# Nanobody design against a Vibrio DNA-J related domain-containing protein

The target is a DNA-J related domain-containing protein from Vibrio.

Target sequence: MTGSTECEVKSHRQADNPLLWSVLHLIENNVDGLKIHTLASQLADAGLIPSLDESPEKDLFKRNFLLMNALYQLQELLIPEKWLQVEAMNIQLFSYRSGENAIDKNNPLREYYLDWSHYEADTGEVKRLYG

Starting nanobody, numbered sequentially rather than by an antibody scheme: QVQLQESGGGLVQPGGSLRLSCAASGDISNIIGTGWYRQAPGHQRELVAVKTDGGLSLYTESVKGRFTISRDNARKMVYLQMNSLKPEDTAVYYCNAFKYNGVDPLYPFQAYWGQGTQVTVSS

The two are predicted to dock like this:
């Protein structure tokens, strides 16, 4: 008998970020590293970040969320071939050094930006992050 | 248009190995990444491994240390060497390529997919 039940379908977390491949492309082509605001400018100048919200404050927040989410996803995906350093002043690929480079599972920024529930963020978070 | 053809799937015992191959043809200009996704019954398709045009390799956590993606540019081939296979690796494996299209600013890359090849790991 035919009966199909979708019982446990969950969202594809990494496939949901439209910037993932654009960010990967830029970090791969900038071997000396980038500051996070430069990476954001380059995505915008290339037409790779669309308008994400009519509100300028929410648009900026969503743009930053997608960028940081992509960076932390890529950090995990690139191990062990490369280590992606994710710091505001230096986004850069390095050789991976086992025992020295590790995902910091207790990093509050990483935990925040990998949690998609924050993408439609409240006004308080926008003030705190950019204010 | 990009055409992708997979081969190398099959039935294997746990701990065994398989090598998947993906041949790319057609208009392969501006491809920035080629790789493998997989889909098990009742699950969404997930990334397994990607090789970028610049030579970077990406792997999902569950396959790190067991799978190796490689590329032969002269033959337009991408390979996935799968070692230490486990029953949870059972899935249809799809070759895909991401090509820069320059048209849609929200989704500037277009994905192309092969037909899939079945990998079954069972004792």
């Amino acid at each position: 008998m035919t009966g199909s039940t979708e019982c446990e379908v969950k969202s594809h977390r990494q496939a949901d970020n439209p910037l993932l491949w654009s960010v990967l492309h830029l970090i791969e082509n900038n071997v000396d590293g980038l500051k996070i605001h430069t990476l954001a400018s380059q995505l915008a100048d290339a037409g790779l970040i669309p308008s994400l919200d009519e509100s300028p404050e929410k648009d900026l927040f969503k743009r930053n969320f997608l960028l940081m989410n992509a960076l932390y996803q890529l950090q995990e995906l690139l191990i062990p071939e490369k280590w992606l350093q994710v710091e505001a002043m230096n986004i850069q690929l390095f050789s991976y050094r086992s025992g020295e480079n590790a995902i910091d599972k207790n990093n509050p920024l990483r935990e925040y930006y990998l949690d998609w529930s924050h993408y439609e963020a409240d006004t308080g978070e926008v003030k705190r992050l950019y204010g | 248009q990009v055409q992708l053809q997979e081969s190398g799937g099959g039935l294997v015992q746990p701990g065994g190995s398989l090598r998947l191959s993906c041949a790319a043809s057609g208009d392969i200009s501006n491809i920035i990444g080629t790789g493998w996704y997989r889909q098990a019954p009742g699950h969404q398709r997930e990334l397994v491994a990607v090789k970028t045009d610049g030579g970077l390799s990406l792997y999902t956590e569950s396959v790190k240390g067991r799978f190796t993606i490689s590329r032969d540019n002269a033959r337009k081939m991408v390979y996935l060497q799968m070692n230490s296979l486990k029953p949870e690796d059972t899935a249809v494996y799809y070759c895909n390529a991401f090509k820069y299209n320059g048209v849609d600013p929200l989704y500037p890359f277009q994905a192309y997919w092969g037909q899939g090849t079945q990998v079954t790991v069972s004792s």

Every structure and every statement about binding here comes from prediction, not measurement.

## CDR2 and the middle of CDR3

What does S57Y+L58Y, a pair of tyrosines in the binder's CDR2, do to the starting design? The mutant is predicted to bind far more weakly, so the start remains the current lead. Binder Ser57 originally hydrogen-bonds to target Glu81, while binder Leu58 sits in a hydrophobic patch formed by target Leu24, Leu77 and Leu78. The mutant cannot be placed reliably on the target. A large ring with a polar tip may fit that patch poorly, though the two changes are not tested apart.

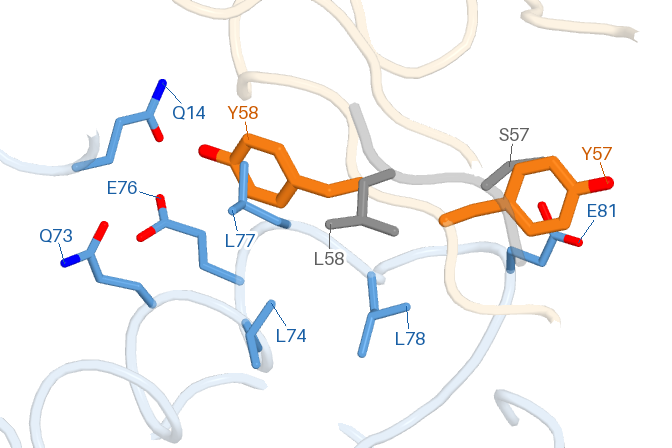
S57Y+L58Y laid onto the earlier pose near target Leu77, Leu78 and Glu81, with old side chains gray, new ones orange and target residues blue. Only one of the repeated predictions is pictured each time, with dashes for its possible hydrogen bonds; only those that persist from model to model count as bonds in the text.

How does G102P, in the binder's CDR3, fare? It is computed to be favorable and becomes the current lead. Neither glycine nor proline keeps a contact with the target here. Elsewhere, binder Tyr37 gains a hydrogen bond to target Trp21, and binder Tyr100 settles against target His25. Binder Ile32 leaves Trp21, and binder Gln44 and Ser57 lose hydrogen bonds to target His12 and Glu81, respectively. Proline restricts the backbone, so it may help by holding the loop in a useful shape.

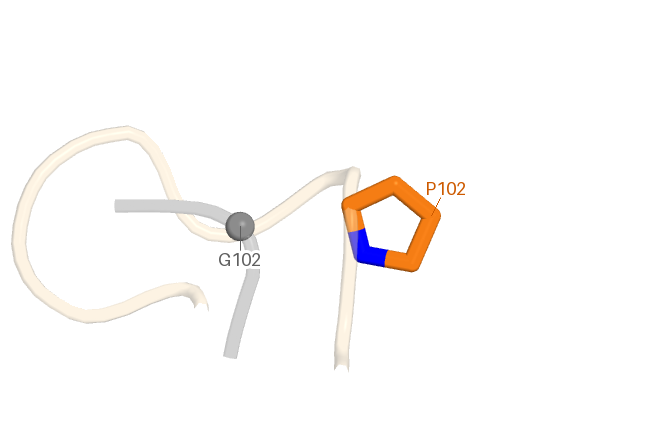
G102P with the old binder laid onto the new pose, and no target residue near enough to draw.

What about L58I+Y59R, back in CDR2? This pair is computed to be strongly unfavorable and is dropped. In the current lead, binder Leu58 meets the target's leucine patch and binder Tyr59 forms a backbone-to-backbone hydrogen bond with target Leu77. The mutant has no dependable binding pose. Isoleucine's branching near the backbone, or arginine's charge beside a nonpolar surface, could be responsible.

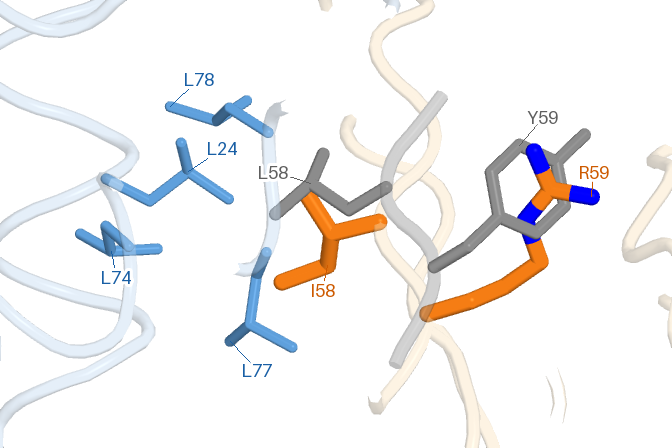
L58I+Y59R with target Leu24, Leu74, Leu77 and Leu78.

## Around target Trp21 and Leu48

What happens when F109A removes an aromatic ring from CDR3? Predicted binding is about the same, and the current lead stays. Binder Phe109 lies against target Trp21, Ser22 and Leu48, whereas alanine makes no lasting contact. Binder Tyr100 also leaves target His25, while binder Leu47, in the framework, reaches target Leu77. A side chain can look well engaged and still be dispensable.

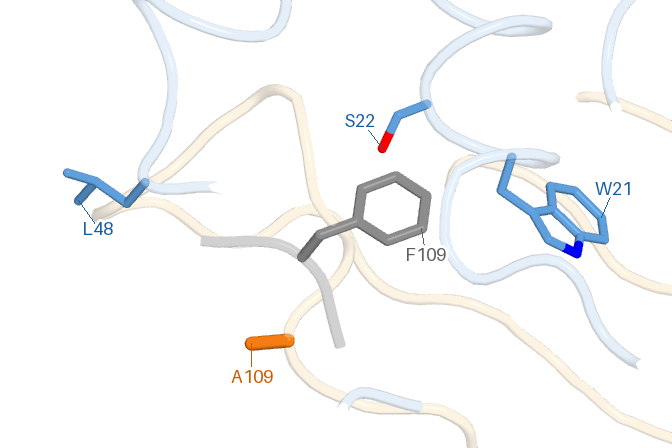
F109A with target Trp21, Ser22 and Leu48.

How does T34M+Y59L, spanning CDR1 and CDR2, compare? The mutant is predicted to bind more tightly, and both changes join the current lead. Binder Met34 only grazes target Trp21, as threonine does. Binder Leu59 keeps the backbone hydrogen bond to target Leu77, which needs no tyrosine ring, and binder Ser57 regains its hydrogen bond to target Glu81. These small differences do not reveal which change helps.

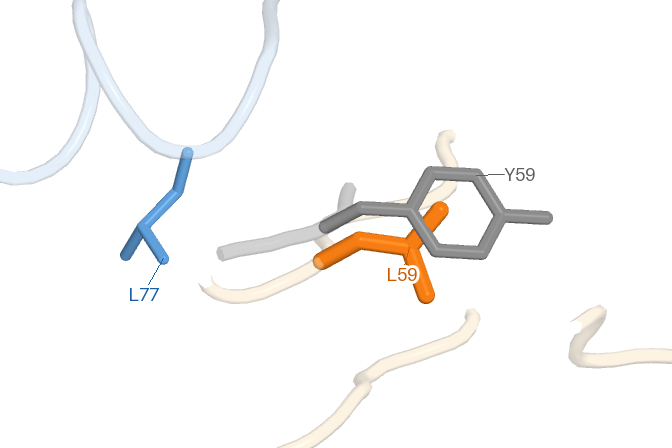
Y59L with target Leu77.

Does F109A behave differently in this new background? It is again computed to be roughly neutral and is not kept. Binder Phe109 now contacts target His25 as well as Trp21, Ser22 and Leu48, while alanine merely brushes Ser22 and Leu48. Binder Leu47 again picks up target Leu77, which may offset some of the loss.

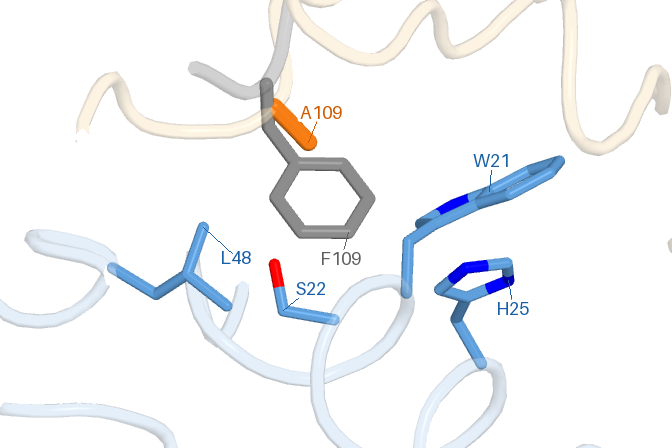
F109A with target Trp21, Ser22, His25 and Leu48.

What comes of F98H+P108G, both in CDR3? Together they are computed to be favorable, and the mutant becomes the current lead. Binder His98 rests against target Trp21 as phenylalanine does, offering a more polar ring. Binder Pro108 touches target Gly47 and Leu48, contacts that glycine gives up, and binder Leu47 gains target Leu77. A more flexible loop might let the nanobody seat better, but neither change can be credited alone.

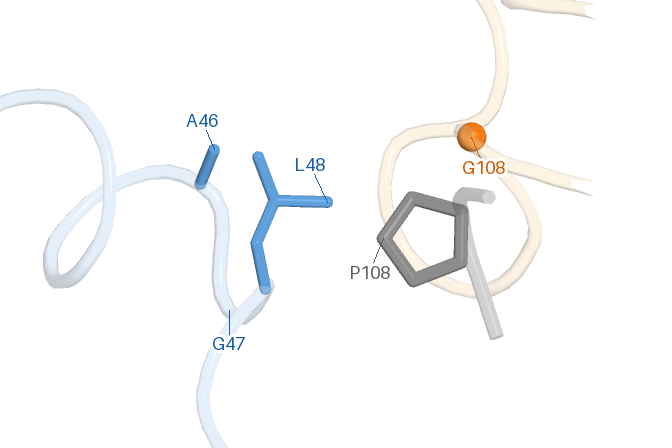
P108G with target Ala46, Gly47 and Leu48.

## Beside target Glu28 and Lys82

What if L56S+F109A shrinks side chains in both CDR2 and CDR3? The mutant is predicted to bind about as tightly as the current lead and does not replace it. Binder Leu56 leans on target Glu28 and Lys82, and serine hydrogen-bonds to both instead. Binder Ala109 retains only faint contact with target Trp21 and Ser22. The pose also shifts, bringing binder Ile32, Leu106 and Tyr107 against target Trp21, Pro50 and Pro18, respectively, so gains and losses may cancel.

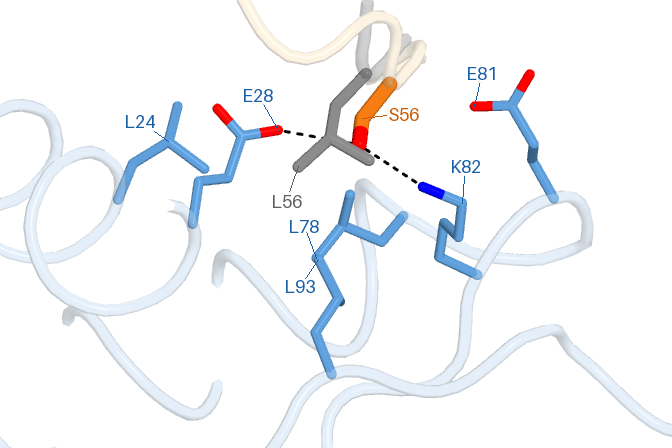
L56S with target Glu28, Lys82 and neighboring residues.

And how does the same serine do in L56S+Q110H? Predicted binding is essentially unchanged, so neither change is kept. Binder Ser56 again swaps leucine's packing for hydrogen bonds to target Glu28 and Lys82, while binder position 110 has no stable contact as glutamine or histidine. Charged side chains already bond well to water, which may explain why new hydrogen bonds to them bring no net gain.

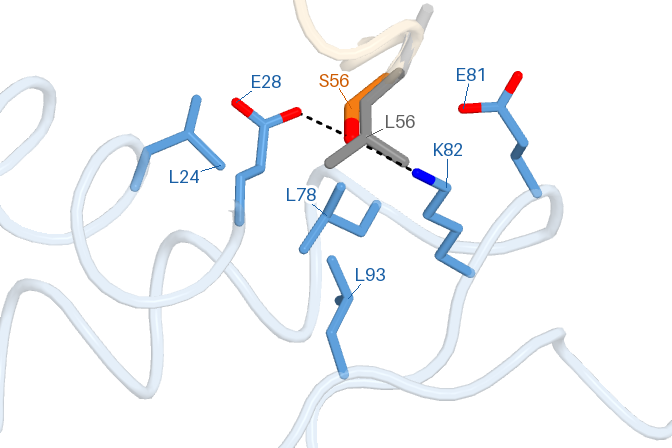
L56S with target Leu24, Glu28, Glu81 and Lys82 among the residues shown.

What does L56S+L59Y do, with the original tyrosine back at binder position 59? The pair is computed to be about neutral, leaving the current lead in place. Binder Ser56 makes the same hydrogen bonds, Tyr59 keeps the backbone link to target Leu77, and binder Ile32 gains target Trp21. That link evidently accommodates either leucine or tyrosine.

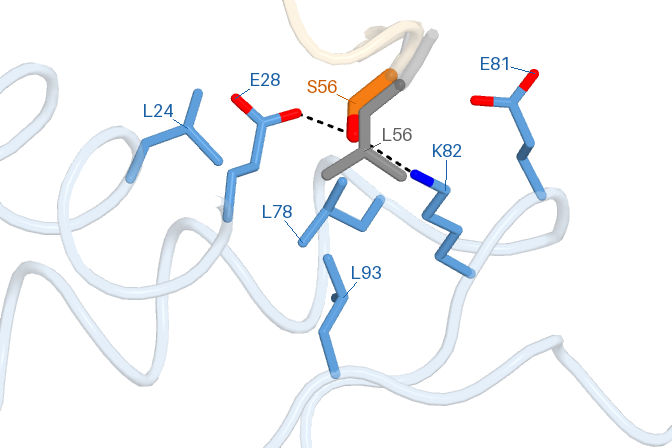
L56S near target Glu28, Leu78, Lys82 and Leu93.

How does G35S+L56Y, which enlarges residues in CDR1 and CDR2, turn out? It is predicted to bind much more weakly and is discarded. In the current lead, binder Gly35 has no persistent target contact and Leu56 meets target Glu28 and Lys82. No trustworthy pose emerges for the mutant. Tyrosine could crowd that site, or serine could disturb the nanobody's own structure where glycine leaves little room.

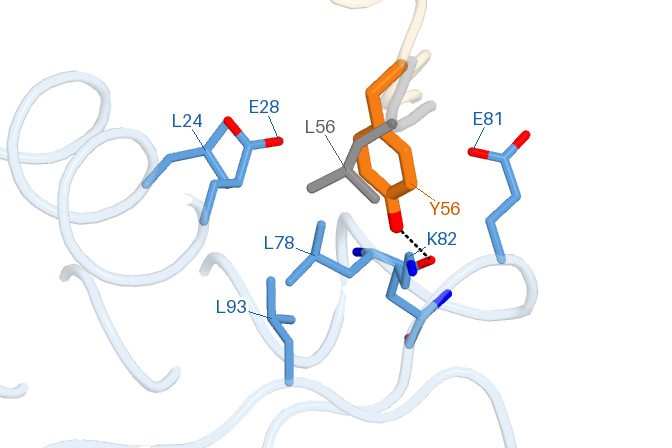
L56Y with target Glu28, Lys82 and neighboring residues.

## Along the target helix from Trp21 to Glu28

What is the effect of Y100I+F109A, which replaces two CDR3 aromatics? Computed binding stays about level, and the current lead is retained. Binder Ile100 contacts target His25 just as tyrosine does, so that contact needs no ring. Binder Ala109 only skims target Ser22 and Leu48. In the framework, binder Arg45 gains a salt bridge to target Asp16, while binder Lys64 loses its packing against target Ile79.

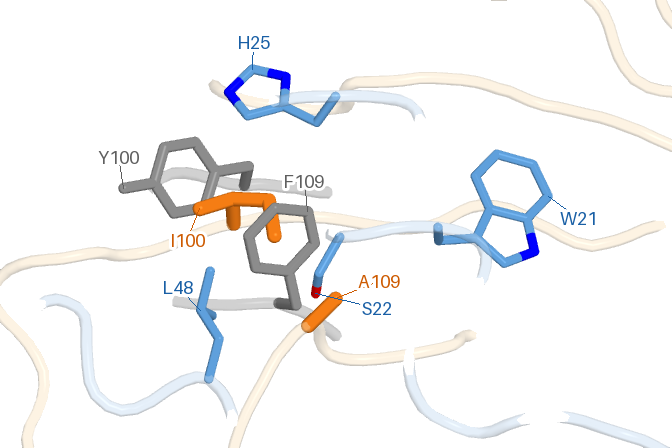
Y100I+F109A with target Trp21, Ser22, His25 and Leu48.

What if L56F+F109I adds a ring to CDR2 and takes one from CDR3? The combination is computed to be unfavorable and is set aside. Binder Phe56 touches target Glu28 and Lys82, as leucine does. Binder Ile109 keeps target Ser22 but loses Trp21, His25 and Leu48, while binder Ile32 gains Trp21. Since alanine is tolerated at 109, those losses alone are an unlikely explanation. Bulk at 56 or branching at 109 may be the cost.

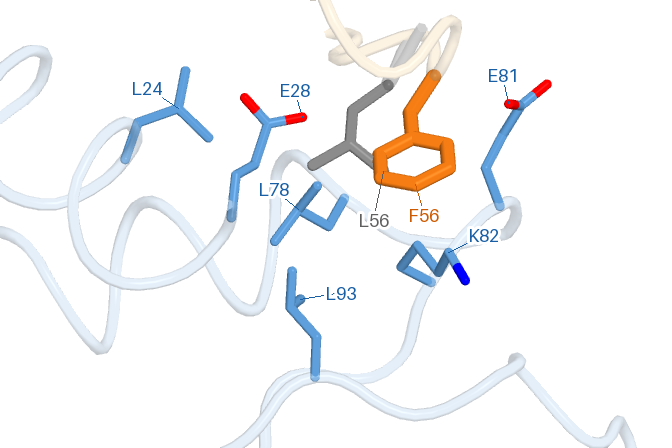
L56F with target Glu28, Lys82 and neighboring residues.

How does the tyrosine at binder position 57 fare as part of S57Y+N96L? The mutant is predicted to bind about equally well and is not adopted. Binder Ser57 lightly touches target Leu77, Leu78 and Glu81, whereas tyrosine lies against Glu81. In CDR3, Leu96 makes fuller contact with target Trp21 than asparagine does. Binder Arg45 forms a salt bridge to target Asp16 and binder Leu56 reaches target Leu93, all without a clear benefit. The tolerance of Tyr57 here suggests that L58Y is the main problem in S57Y+L58Y.

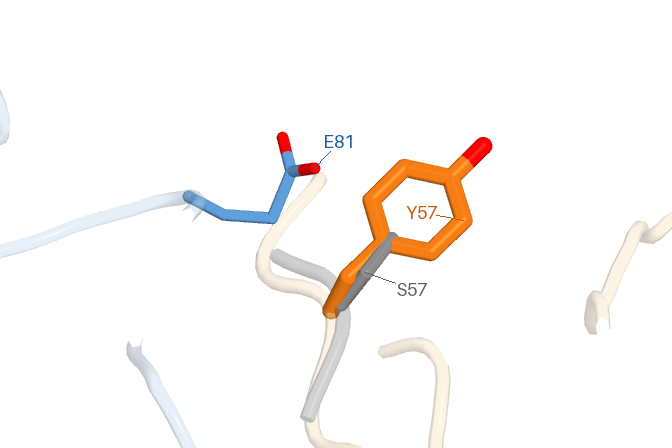
S57Y with target Glu81.

What difference does the single methyl group of G33A make in CDR1? The mutant is predicted to bind more weakly, so glycine stays. Binder Gly33 scarcely reaches target Trp21, while alanine presses against it. Binder Leu58 also gains Trp21, but binder Thr52 and Tyr100 lose their packing against target Glu28 and His25, respectively. The methyl may act as a wedge, making a local contact at the expense of the fit further along the helix.

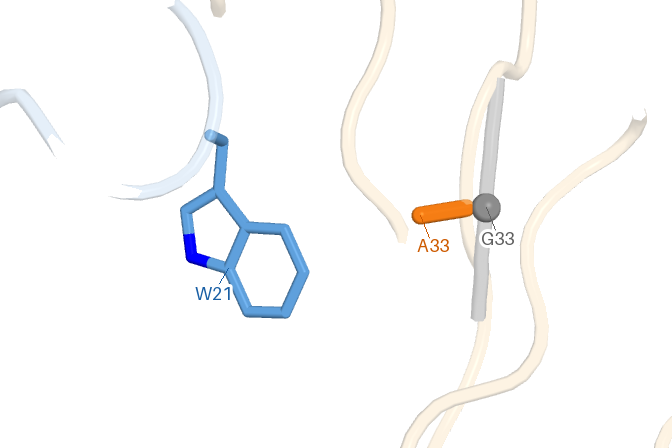
G33A with target Trp21.

What follows from T52K+L58M, two longer side chains in CDR2? The pair is computed to be unfavorable and is not carried forward. Binder Thr52 contacts target Leu24 and Glu28 and hydrogen-bonds to the latter. Lysine instead lies along Trp21 and Leu24 and forms a salt bridge with Glu28, while binder Met58 keeps the leucine patch. The pose shifts, however: binder Leu56 loses target Glu28 and Lys82, and binder Ile32 moves from target His25 to Trp21. Making room for longer chains may cost more than the charge pairing returns.

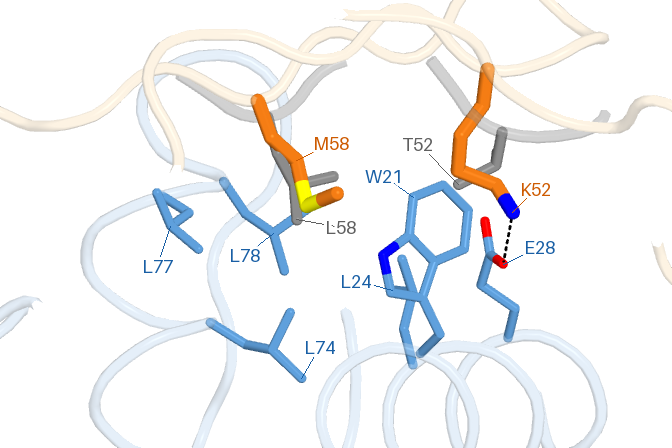
T52K+L58M with target Trp21, Leu24, Glu28, Leu74, Leu77 and Leu78.

Does it matter where the side chain branches, as in L56I? This change is computed to be about neutral, and the current lead stands. Of leucine's partners, binder Ile56 keeps target Glu28 but loses Lys82, while binder Leu58 gains target Leu74. The contact with Lys82 therefore seems replaceable.

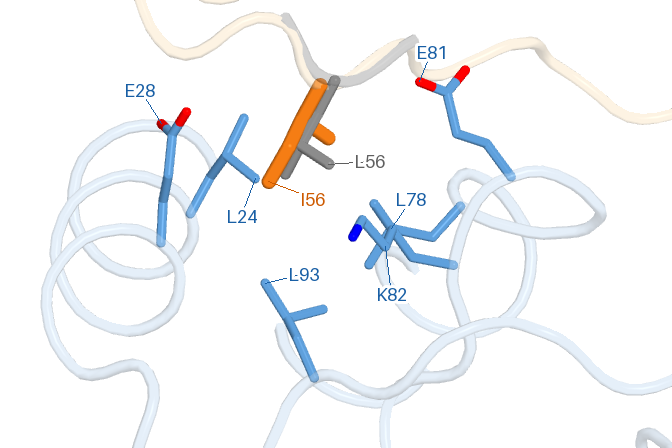
L56I with target Glu28, Lys82 and neighboring residues.

## The whole interface

The best design carries T34M+Y59L+F98H+G102P+P108G. It is predicted to bind far more tightly than the start, and its interface is modelled with confidence.

Its sequence is: QVQLQESGGGLVQPGGSLRLSCAASGDISNIIGMGWYRQAPGHQRELVAVKTDGGLSLLTESVKGRFTISRDNARKMVYLQMNSLKPEDTAVYYCNAHKYNPVDPLYGFQAYWGQGTQVTVSS

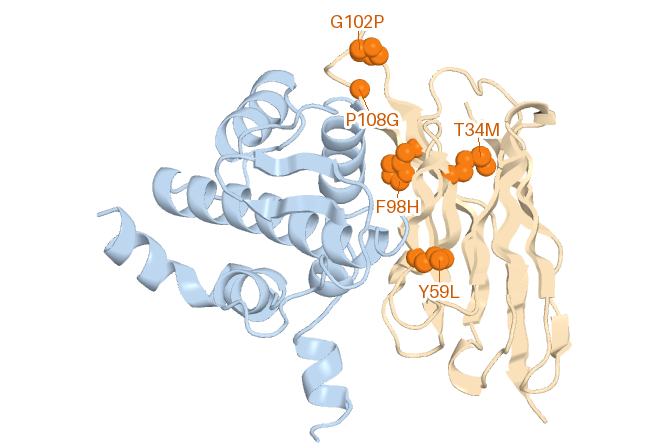
The final complex, with the target pale blue, the binder pale orange and side chains that differ from the start as orange spheres.

The predictions favor a binder that covers both target Trp21 and the patch of Leu24, Leu77 and Leu78. CDR2 appears to carry much of this interface, with leucine at binder position 58 on the patch and a compact threonine at 52 hydrogen-bonding to target Glu28. Binder position 59, as leucine or tyrosine, bonds through its backbone to target Leu77. The framework adds Leu47 against that same leucine and Lys64 bonding to the backbone of target Glu76 and Ile79.

Around target Trp21, the favored design places binder Tyr37, Val50 and His98, and leaves room with glycine at 33. Proline at binder position 102 is the only change computed to help on its own, apparently indirectly. Binder position 109 tolerates alanine despite phenylalanine's broad contact, and 56 accepts leucine, isoleucine or serine.

The predictions argue against alanine at 33. They also caution against replacing Leu58, or placing an aromatic ring at 56, lysine at 52, arginine at 59, serine at 35 or isoleucine at 109, although each of these is seen only alongside another change.